# Editing a minibinder against a Campylobacter malate dehydrogenase

A phenylalanine on a loop, followed closely by a run of charged residues, marks the site studied here on the probable malate dehydrogenase of Campylobacter jejuni subsp. jejuni serotype O:2. All structures and binding outcomes below were computed, not measured.

Target sequence: MKITVIGAGNVGSSVAYALILREIANEIVLVDINEDLLYAKELELTQSIAALNLNIDLLCTKDYTHTKNSDIVLFSAGFARKDGQSREELLQLNTSIMLDCAKKIKDFTEDPLFIILTNPVDFLLNTLYESGIFSSKKIIAMAGVLDNARFKYELAKKLNVKMSRVDTRLIGFHNDDMVLVKSYASVKNKNISEFLNEEEFEDLENEVKTGGAKVIKHLKTSAYLAPASACIRMLESIRSGEFLPMSVILHGEFGVQNKALGVMARLGLEGVIEIMKMDLSLQEKDKLEKSLIKYQYKGE

Starting binder, 82 residues: GPKTFQGNLPFTYEELKAMKAQTEAEMEQRKQAKERGESELDPDENAVQDNNYQDMLDTLKAYVRSWEEDEREWEERQRQAQ

Modelled complex:
Amino acid sequence: MKITVIGAGNVGSSVAYALILREIANEIVLVDINEDLLYAKELELTQSIAALNLNIDLLCTKDYTHTKNSDIVLFSAGFARKDGQSREELLQLNTSIMLDCAKKIKDFTEDPLFIILTNPVDFLLNTLYESGIFSSKKIIAMAGVLDNARFKYELAKKLNVKMSRVDTRLIGFHNDDMVLVKSYASVKNKNISEFLNEEEFEDLENEVKTGGAKVIKHLKTSAYLAPASACIRMLESIRSGEFLPMSVILHGEFGVQNKALGVMARLGLEGVIEIMKMDLSLQEKDKLEKSLIKYQYKGE
Amino acid sequence: GPKTFQGNLPFTYEELKAMKAQTEAEMEQRKQAKERGESELDPDENAVQDNNYQDMLDTLKAYVRSWEEDEREWEERQRQAQ
């Protein structure tokens, strides 16, 4: 399996390292525009392969010819938002970067599984879909696995149980309008409503939604280990067949047409295989519908 | 690729130079505001923003360097074709 990682920053290099440790790929290409960064990353990742006595071909390069015949492309390039910069300005910059990278990939790979890691994931996925560069089935975004991991962590912590005993689901947008699916959340096969009242669940929701900001406050940069691990979980699901939360282009599901939304989905090398049908509670349906109207996916 | 298209880059040379200059100017303004005690951000927020600005500047420098290298290669190919 050949995997190309675009962007050699903290997330992209952490993903490349995790691919090595989990032995997911035997060819890894790490792409960036910054040659000094690439030189340092190539040394470190190659020395890691040597230290682990693995048989993995790794290349760090700015030259897209080496991305030829990639099975999977992981996109993590882009900028973080500066203070005083509008969301639209940041979005335009990251869109320009992503579309340029996607076109260069297309020159050497016809239709890879293309996974967006760069924020804002839902909008970037919509833009990639609108570009027509790759088929809608083979473009997806990672954020739901990360948000759901935070849900799992906060629930396990609040109930003082091991994470292995916690099962959670999450859908919707990767922002404050995400829908933690309380009706599918369980501990030891019992719904969490047996353990948490409404106020306690609202407190948990707030902790989940602020999880990224808490890391930034203390690290002085965005998280990278948890996003890398979430990406690895998505890639491993290709073999396991596990349903995971991810942003995909919908074609009627949840009343959404031709737009990106976080759903529970199964993933293969051919792209999205199946989207889970869920019996949402009235409250969950209402939260989702309000978010769809807010972001102009639906009329009022 | 060809000089006029910036063939392997998402931005024109003039756009890259303008973004780099703007980023440098904003970094200097932030530095001066902190020195005068006029920053609206607390020290933790300022540290995050310092990292964000530096990351952007490093990336823009890499884009500028890549554009200039592409131009030198294009000019060399034109000389060899004579």

The binder's second helix ran past target K220, along the F79 to D83 loop and on to I33. Its first helix reached target K82, and an early loop lay against the target helix bearing L93 and I97. Each round edited the best design so far, called the working design.

## Round 1: Q49S

Binder Q49, in helix 2, rested against target K82 and D83 and hydrogen-bonded to the D83 backbone. Serine was predicted to reduce binding. S49 made a hydrogen bond to D83 but lost the packing, suggesting that glutamine's reach mattered. The edit was dropped.

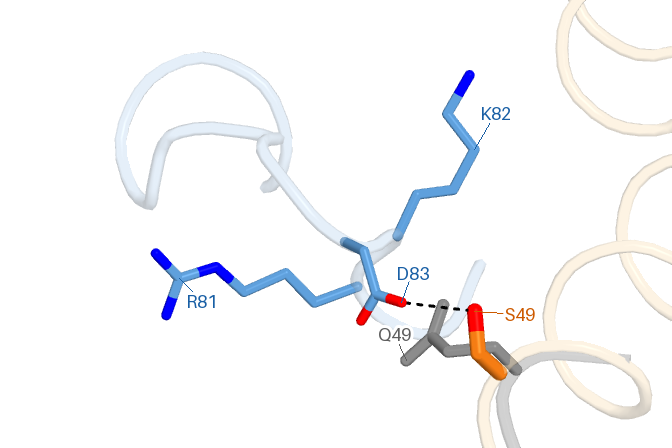
Q49S, with the old side chain gray, the new one orange and target R81, K82 and D83 blue. Throughout, dashed lines are the polar contacts of just the one model drawn; the description keeps to bonds found in a majority of the models.

## Round 2: M19R+N52M

Binder M19, in helix 1, grazed target L93, while N52, in helix 2, hydrogen-bonded to the target R81 backbone. The predicted outcome was a loss of affinity, and neither edit was kept.

R19 paired with target E89 and touched L93, and M52 lay against K82. However, binder L41, Q49 and S66 each lost packing, which may have outweighed these gains.

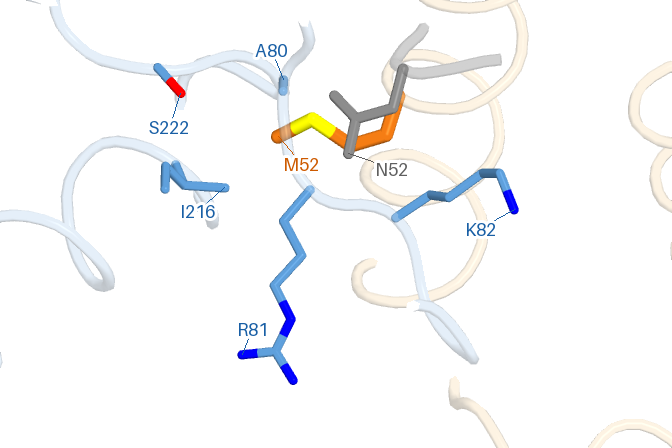
N52M beside target A80, R81, K82, I216 and S222.

## Round 3: D44M+A62V

In helix 2, D44 formed a salt bridge with target K220, and A62 nestled against target I33 and N34. With both replaced, the binder was expected to bind much less tightly, and the pair was discarded. No reliable pose emerged, so a lost charge pair and crowding by valine remained only possible explanations.

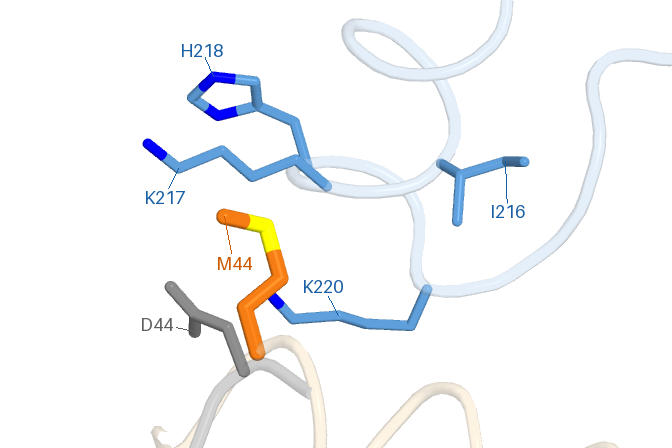
D44M, laid onto the earlier design's pose, with target I216, K217, H218 and K220.

## Round 4: F11I

F11, in the binder's early loop, lay across target L93, S96 and I97. The computed verdict on isoleucine was strongly unfavorable, so F11 stayed.

I11 held no stable contact. Binder N8 lost its backbone hydrogen bond to target K104, and P10 and L41 lost packing, although Y53 gained a hydrogen bond. The flat ring probably anchored the loop in a way that a shorter, branched hydrophobic group could not.

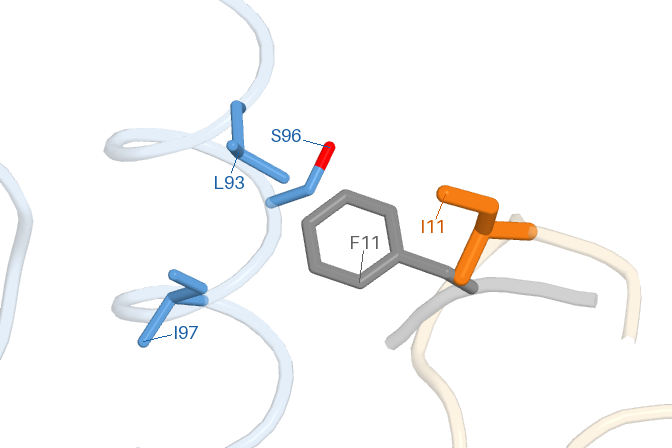
F11I with target L93, S96 and I97.

## Round 5: L41R

Binder L41, in the loop between the helices, touched target D83. As modelled, the arginine variant might well bind as tightly as the working design, which was retained. Binder R41 and R30 both gained salt bridges to D83, but such pairs may barely repay the cost of displacing water from their charges.

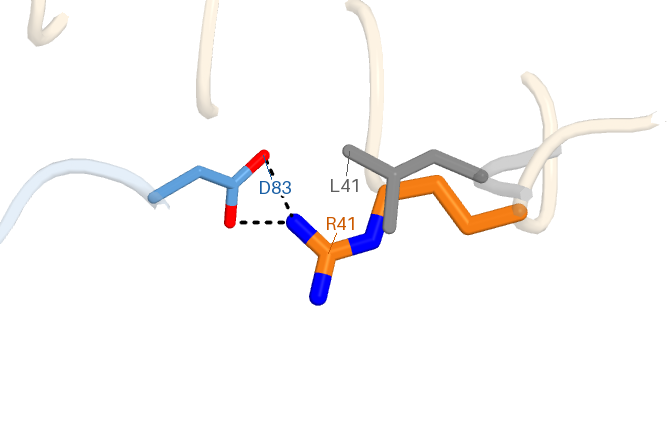
L41R beside target D83.

## Round 6: N52S+Y53E

Binder N52 bonded to the target R81 backbone, and its neighbor Y53 leaned on target K82. The prediction called for sharply reduced binding, and the pair was dropped.

S52 only brushed target A80 and R81, E53 found no lasting partner, and binder L41 and Q49 lost packing. The hold on this target loop apparently loosened, though neither edit could be blamed alone.

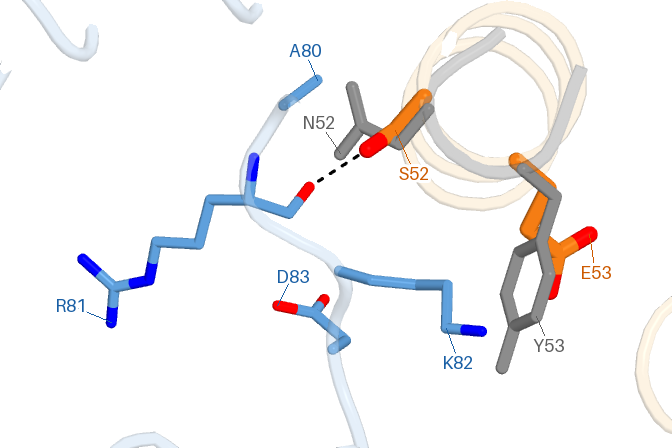
N52S+Y53E with target A80, R81, K82 and D83.

## Round 7: M19F+N51Q

Binder M19 scarcely reached target L93, whereas N51, in helix 2, hydrogen-bonded to the target K220 backbone. The computed outcome was a large loss of affinity, and both edits were set aside. The variant could not be placed with confidence, leaving no contacts to explain the result.

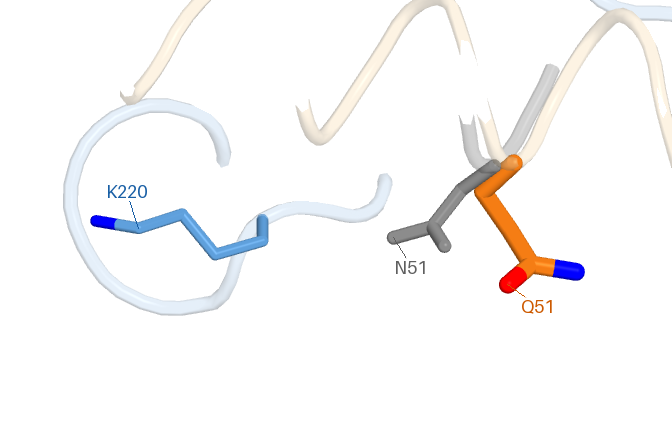
N51Q with target K220.

## Round 8: N52I

This edit alone removed the amide linking binder N52 to the target R81 backbone. With isoleucine, the binder was expected to bind more tightly, and N52I entered the working design.

I52 fitted against target A80, R81 and K82. Even charged residues offer nonpolar surface along their carbon chains, and covering this stretch was probably worth more than one hydrogen bond. Methionine in round 2 had engaged only K82.

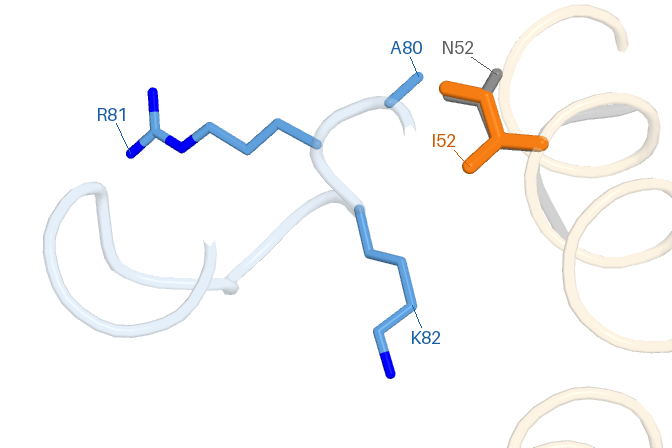
N52I beside target A80, R81 and K82.

## Round 9: F11Y+E69N

Binder F11 covered target L93, S96 and I97, while E69, late in helix 2, paired with target K62 but sat near the like-charged E35. The predicted verdict was unfavorable, and neither edit was kept.

Y11 retained only L93, N69 hardly met E35, and binder N8 and P10 lost contacts. The added hydroxyl may have unsettled the loop, though the missing salt bridge could also have contributed.

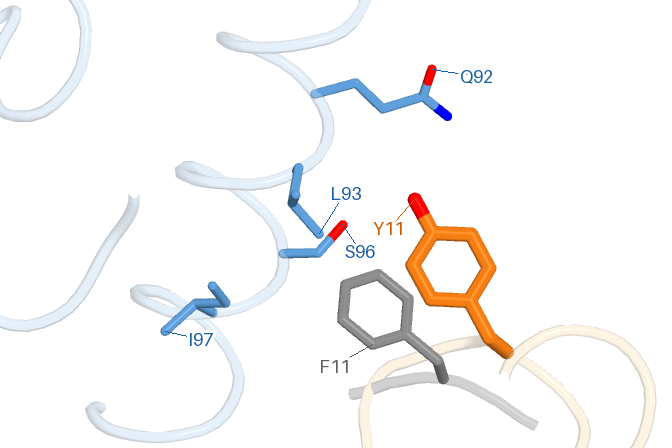
F11Y with target Q92, L93, S96 and I97.

## Round 10: E40D+I52N

Binder loop residue E40 had no regular partner, and I52 covered target A80, R81 and K82. The variant was modelled as binding less tightly than the working design, so I52 stayed. D40 remained unengaged, while N52 traded packing for its former hydrogen bond. That reversal was the likely cause, in agreement with round 8.

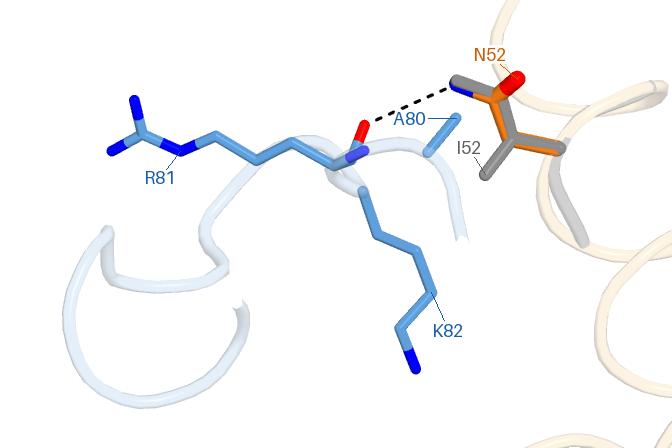
I52N beside target A80, R81 and K82.

## Round 11: N51E+Y63I

In helix 2, N51 bonded to the target K220 backbone and Y63 rested on target I33. The edits were predicted to reduce binding greatly and were discarded.

E51 only skimmed K220, I63 still met I33, and binder F11 lost target I97. Glutamate cannot donate a hydrogen bond as asparagine can, which may explain part of the loss.

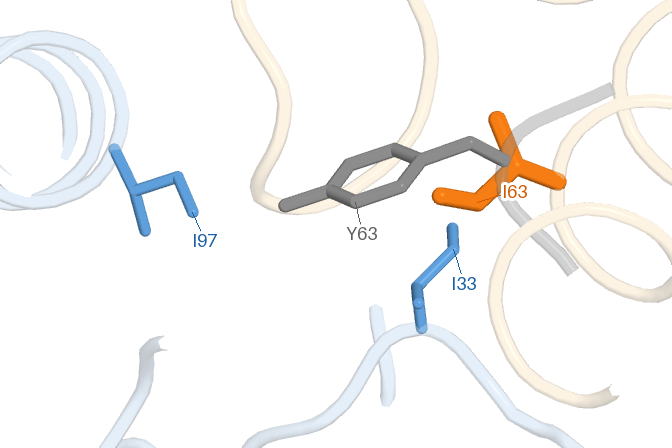
Y63I with target I33 and I97.

## Round 12: Q49Y+A62M

Binder Q49 held target K82 and D83, and A62 sat against target I33 and N34. The predicted outcome was a steep loss of affinity, leaving the working design unchanged. Both edits added bulk, so crowding was plausible, but there was no dependable pose to show it.

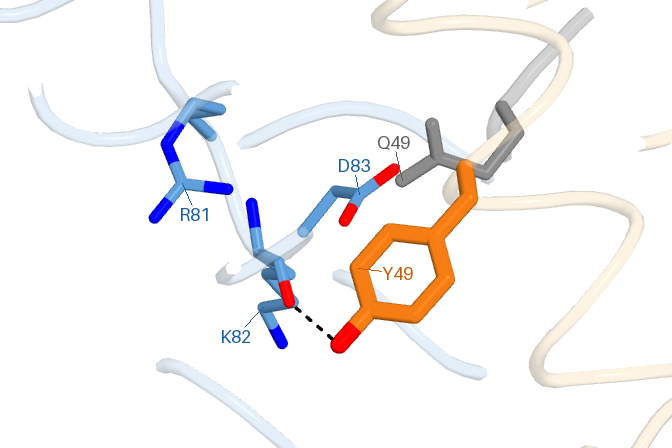
Q49Y with target R81, K82 and D83.

## Round 13: M56E+E69K

M56, midway along helix 2, touched target F79 and K82, while binder E69 paired with target K62 close to E35. With these edits, tighter binding was expected, and both were carried forward.

E56 preserved the packing and added a salt bridge to K82. K69 paired with E35, and although it now lay near the positive K62, binder D70 took up that lysine. Better charge matching probably helped, but the two contributions were not separated.

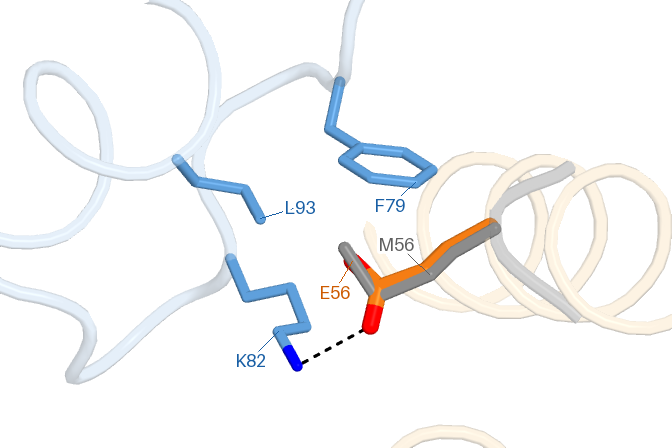
M56E beside target F79, K82 and L93.

## Round 14: A47E+A62Y

Of these two helix 2 alanines, A47 touched target K220 and A62 touched target I33 and N34. The modelled verdict was strongly unfavorable, and both alanines stayed.

E47 met K220 without forming a salt bridge, and Y62 kept only N34. Binder S66 lost target I33 and K62, and K69 lost E35, suggesting that the large ring pushed this end of the helix away.

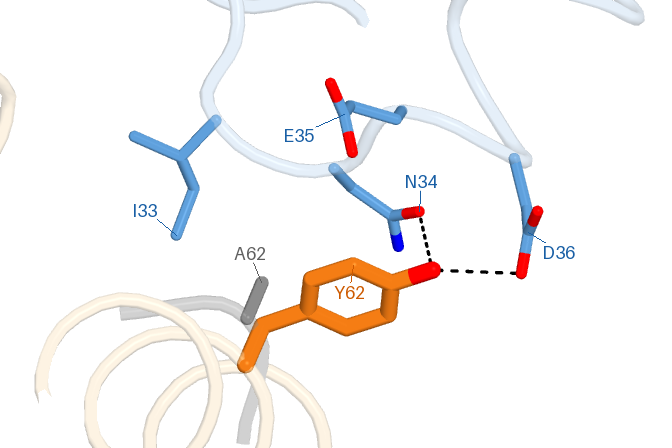
A62Y with target I33, N34, E35 and D36.

## Round 15: Q49W+E56Y

Binder Q49 bonded to the target D83 backbone, while E56 touched target F79 and paired with K82. By prediction, this variant might well bind less tightly than the working design, and it was dropped.

Both rings preserved the local packing. Y56 also reached target L93 and hydrogen-bonded to Q85, and binder T23 bonded to K82. These gains apparently failed to offset the lost backbone bond, salt bridge and some packing by binder L41 and I52.

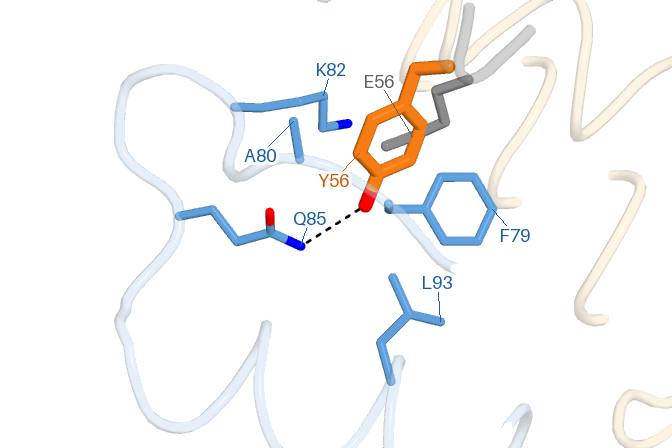
E56Y with target F79, A80, K82, Q85 and L93.

## Round 16: F5Y

F5, in the binder's early loop, made no persistent target contact. Tyrosine was predicted to reduce binding and was not kept. Y5 reached target T65 and F108, but binder F11 lost target S96 and binder L60 lost target F79. Engaging the new patch may have shifted the established interface.

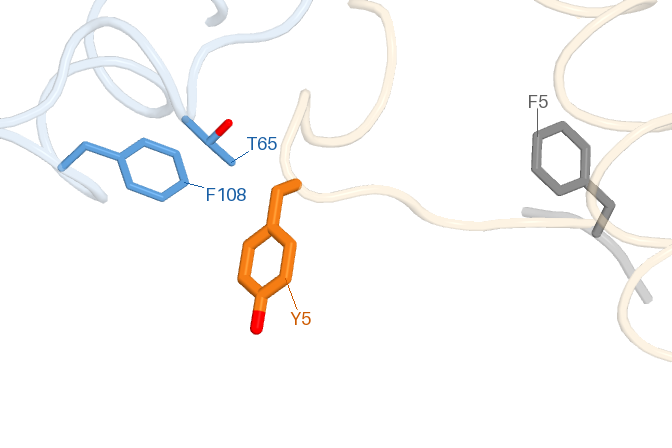
F5Y near target T65 and F108, with the old binder laid onto the new pose.

## Round 17: T59I+E71K

In helix 2, T59 lay against target F79, whereas E71 had no consistent target partner. The predicted outcome was a gain of affinity, and both edits were kept.

I59 stayed on F79 and binder M19 joined it, although I52 lost target R81. Replacing a hydroxyl with hydrocarbon probably suited the aromatic ring. K71 remained unengaged, but an indirect contribution could not be excluded.

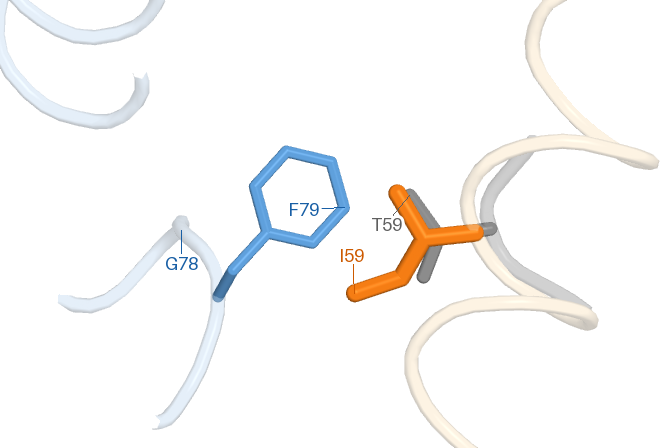
T59I beside target G78 and F79.

## The design with N52I+M56E+T59I+E69K+E71K

The best design overall carried these five edits. It had a confidently modelled interface and was predicted to bind far better than the start.

Final sequence: GPKTFQGNLPFTYEELKAMKAQTEAEMEQRKQAKERGESELDPDENAVQDNIYQDELDILKAYVRSWEKDKREWEERQRQAQ

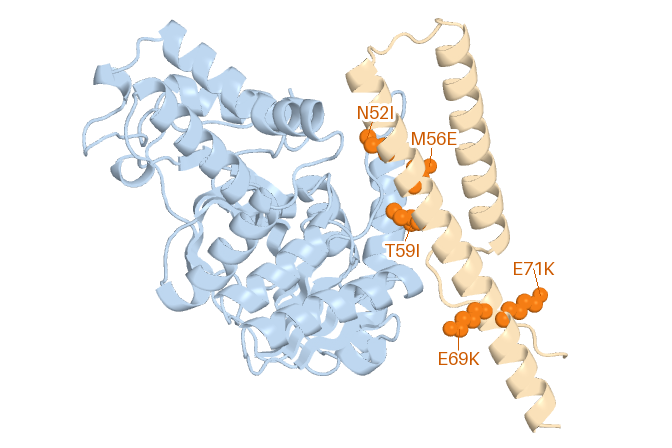
The final complex, with the target pale blue, the binder pale orange and side chains that differ from the start as orange spheres.

The predictions favored a binder that surrounded target F79 with nonpolar side chains, here M19, I59 and L60, and laid isoleucine 52 along target A80 and K82. They also favored complementary charges: binder E26 and E56 for target K82, K69 for E35, D70 for K62 and D44 for K220. Phenylalanine at binder position 11 and glutamine at 49 each outperformed a single replacement, while paired edits supported keeping asparagine at 51 and tyrosines at 53 and 63.

The changes to avoid, by the same predictions, were replacing the F11 ring, giving up the backbone hydrogen bonds of Q49 or N51, and probably enlarging A62, although that position was never edited alone. New contacts at the margins, from binder positions 5 and 41, brought no expected gain in affinity.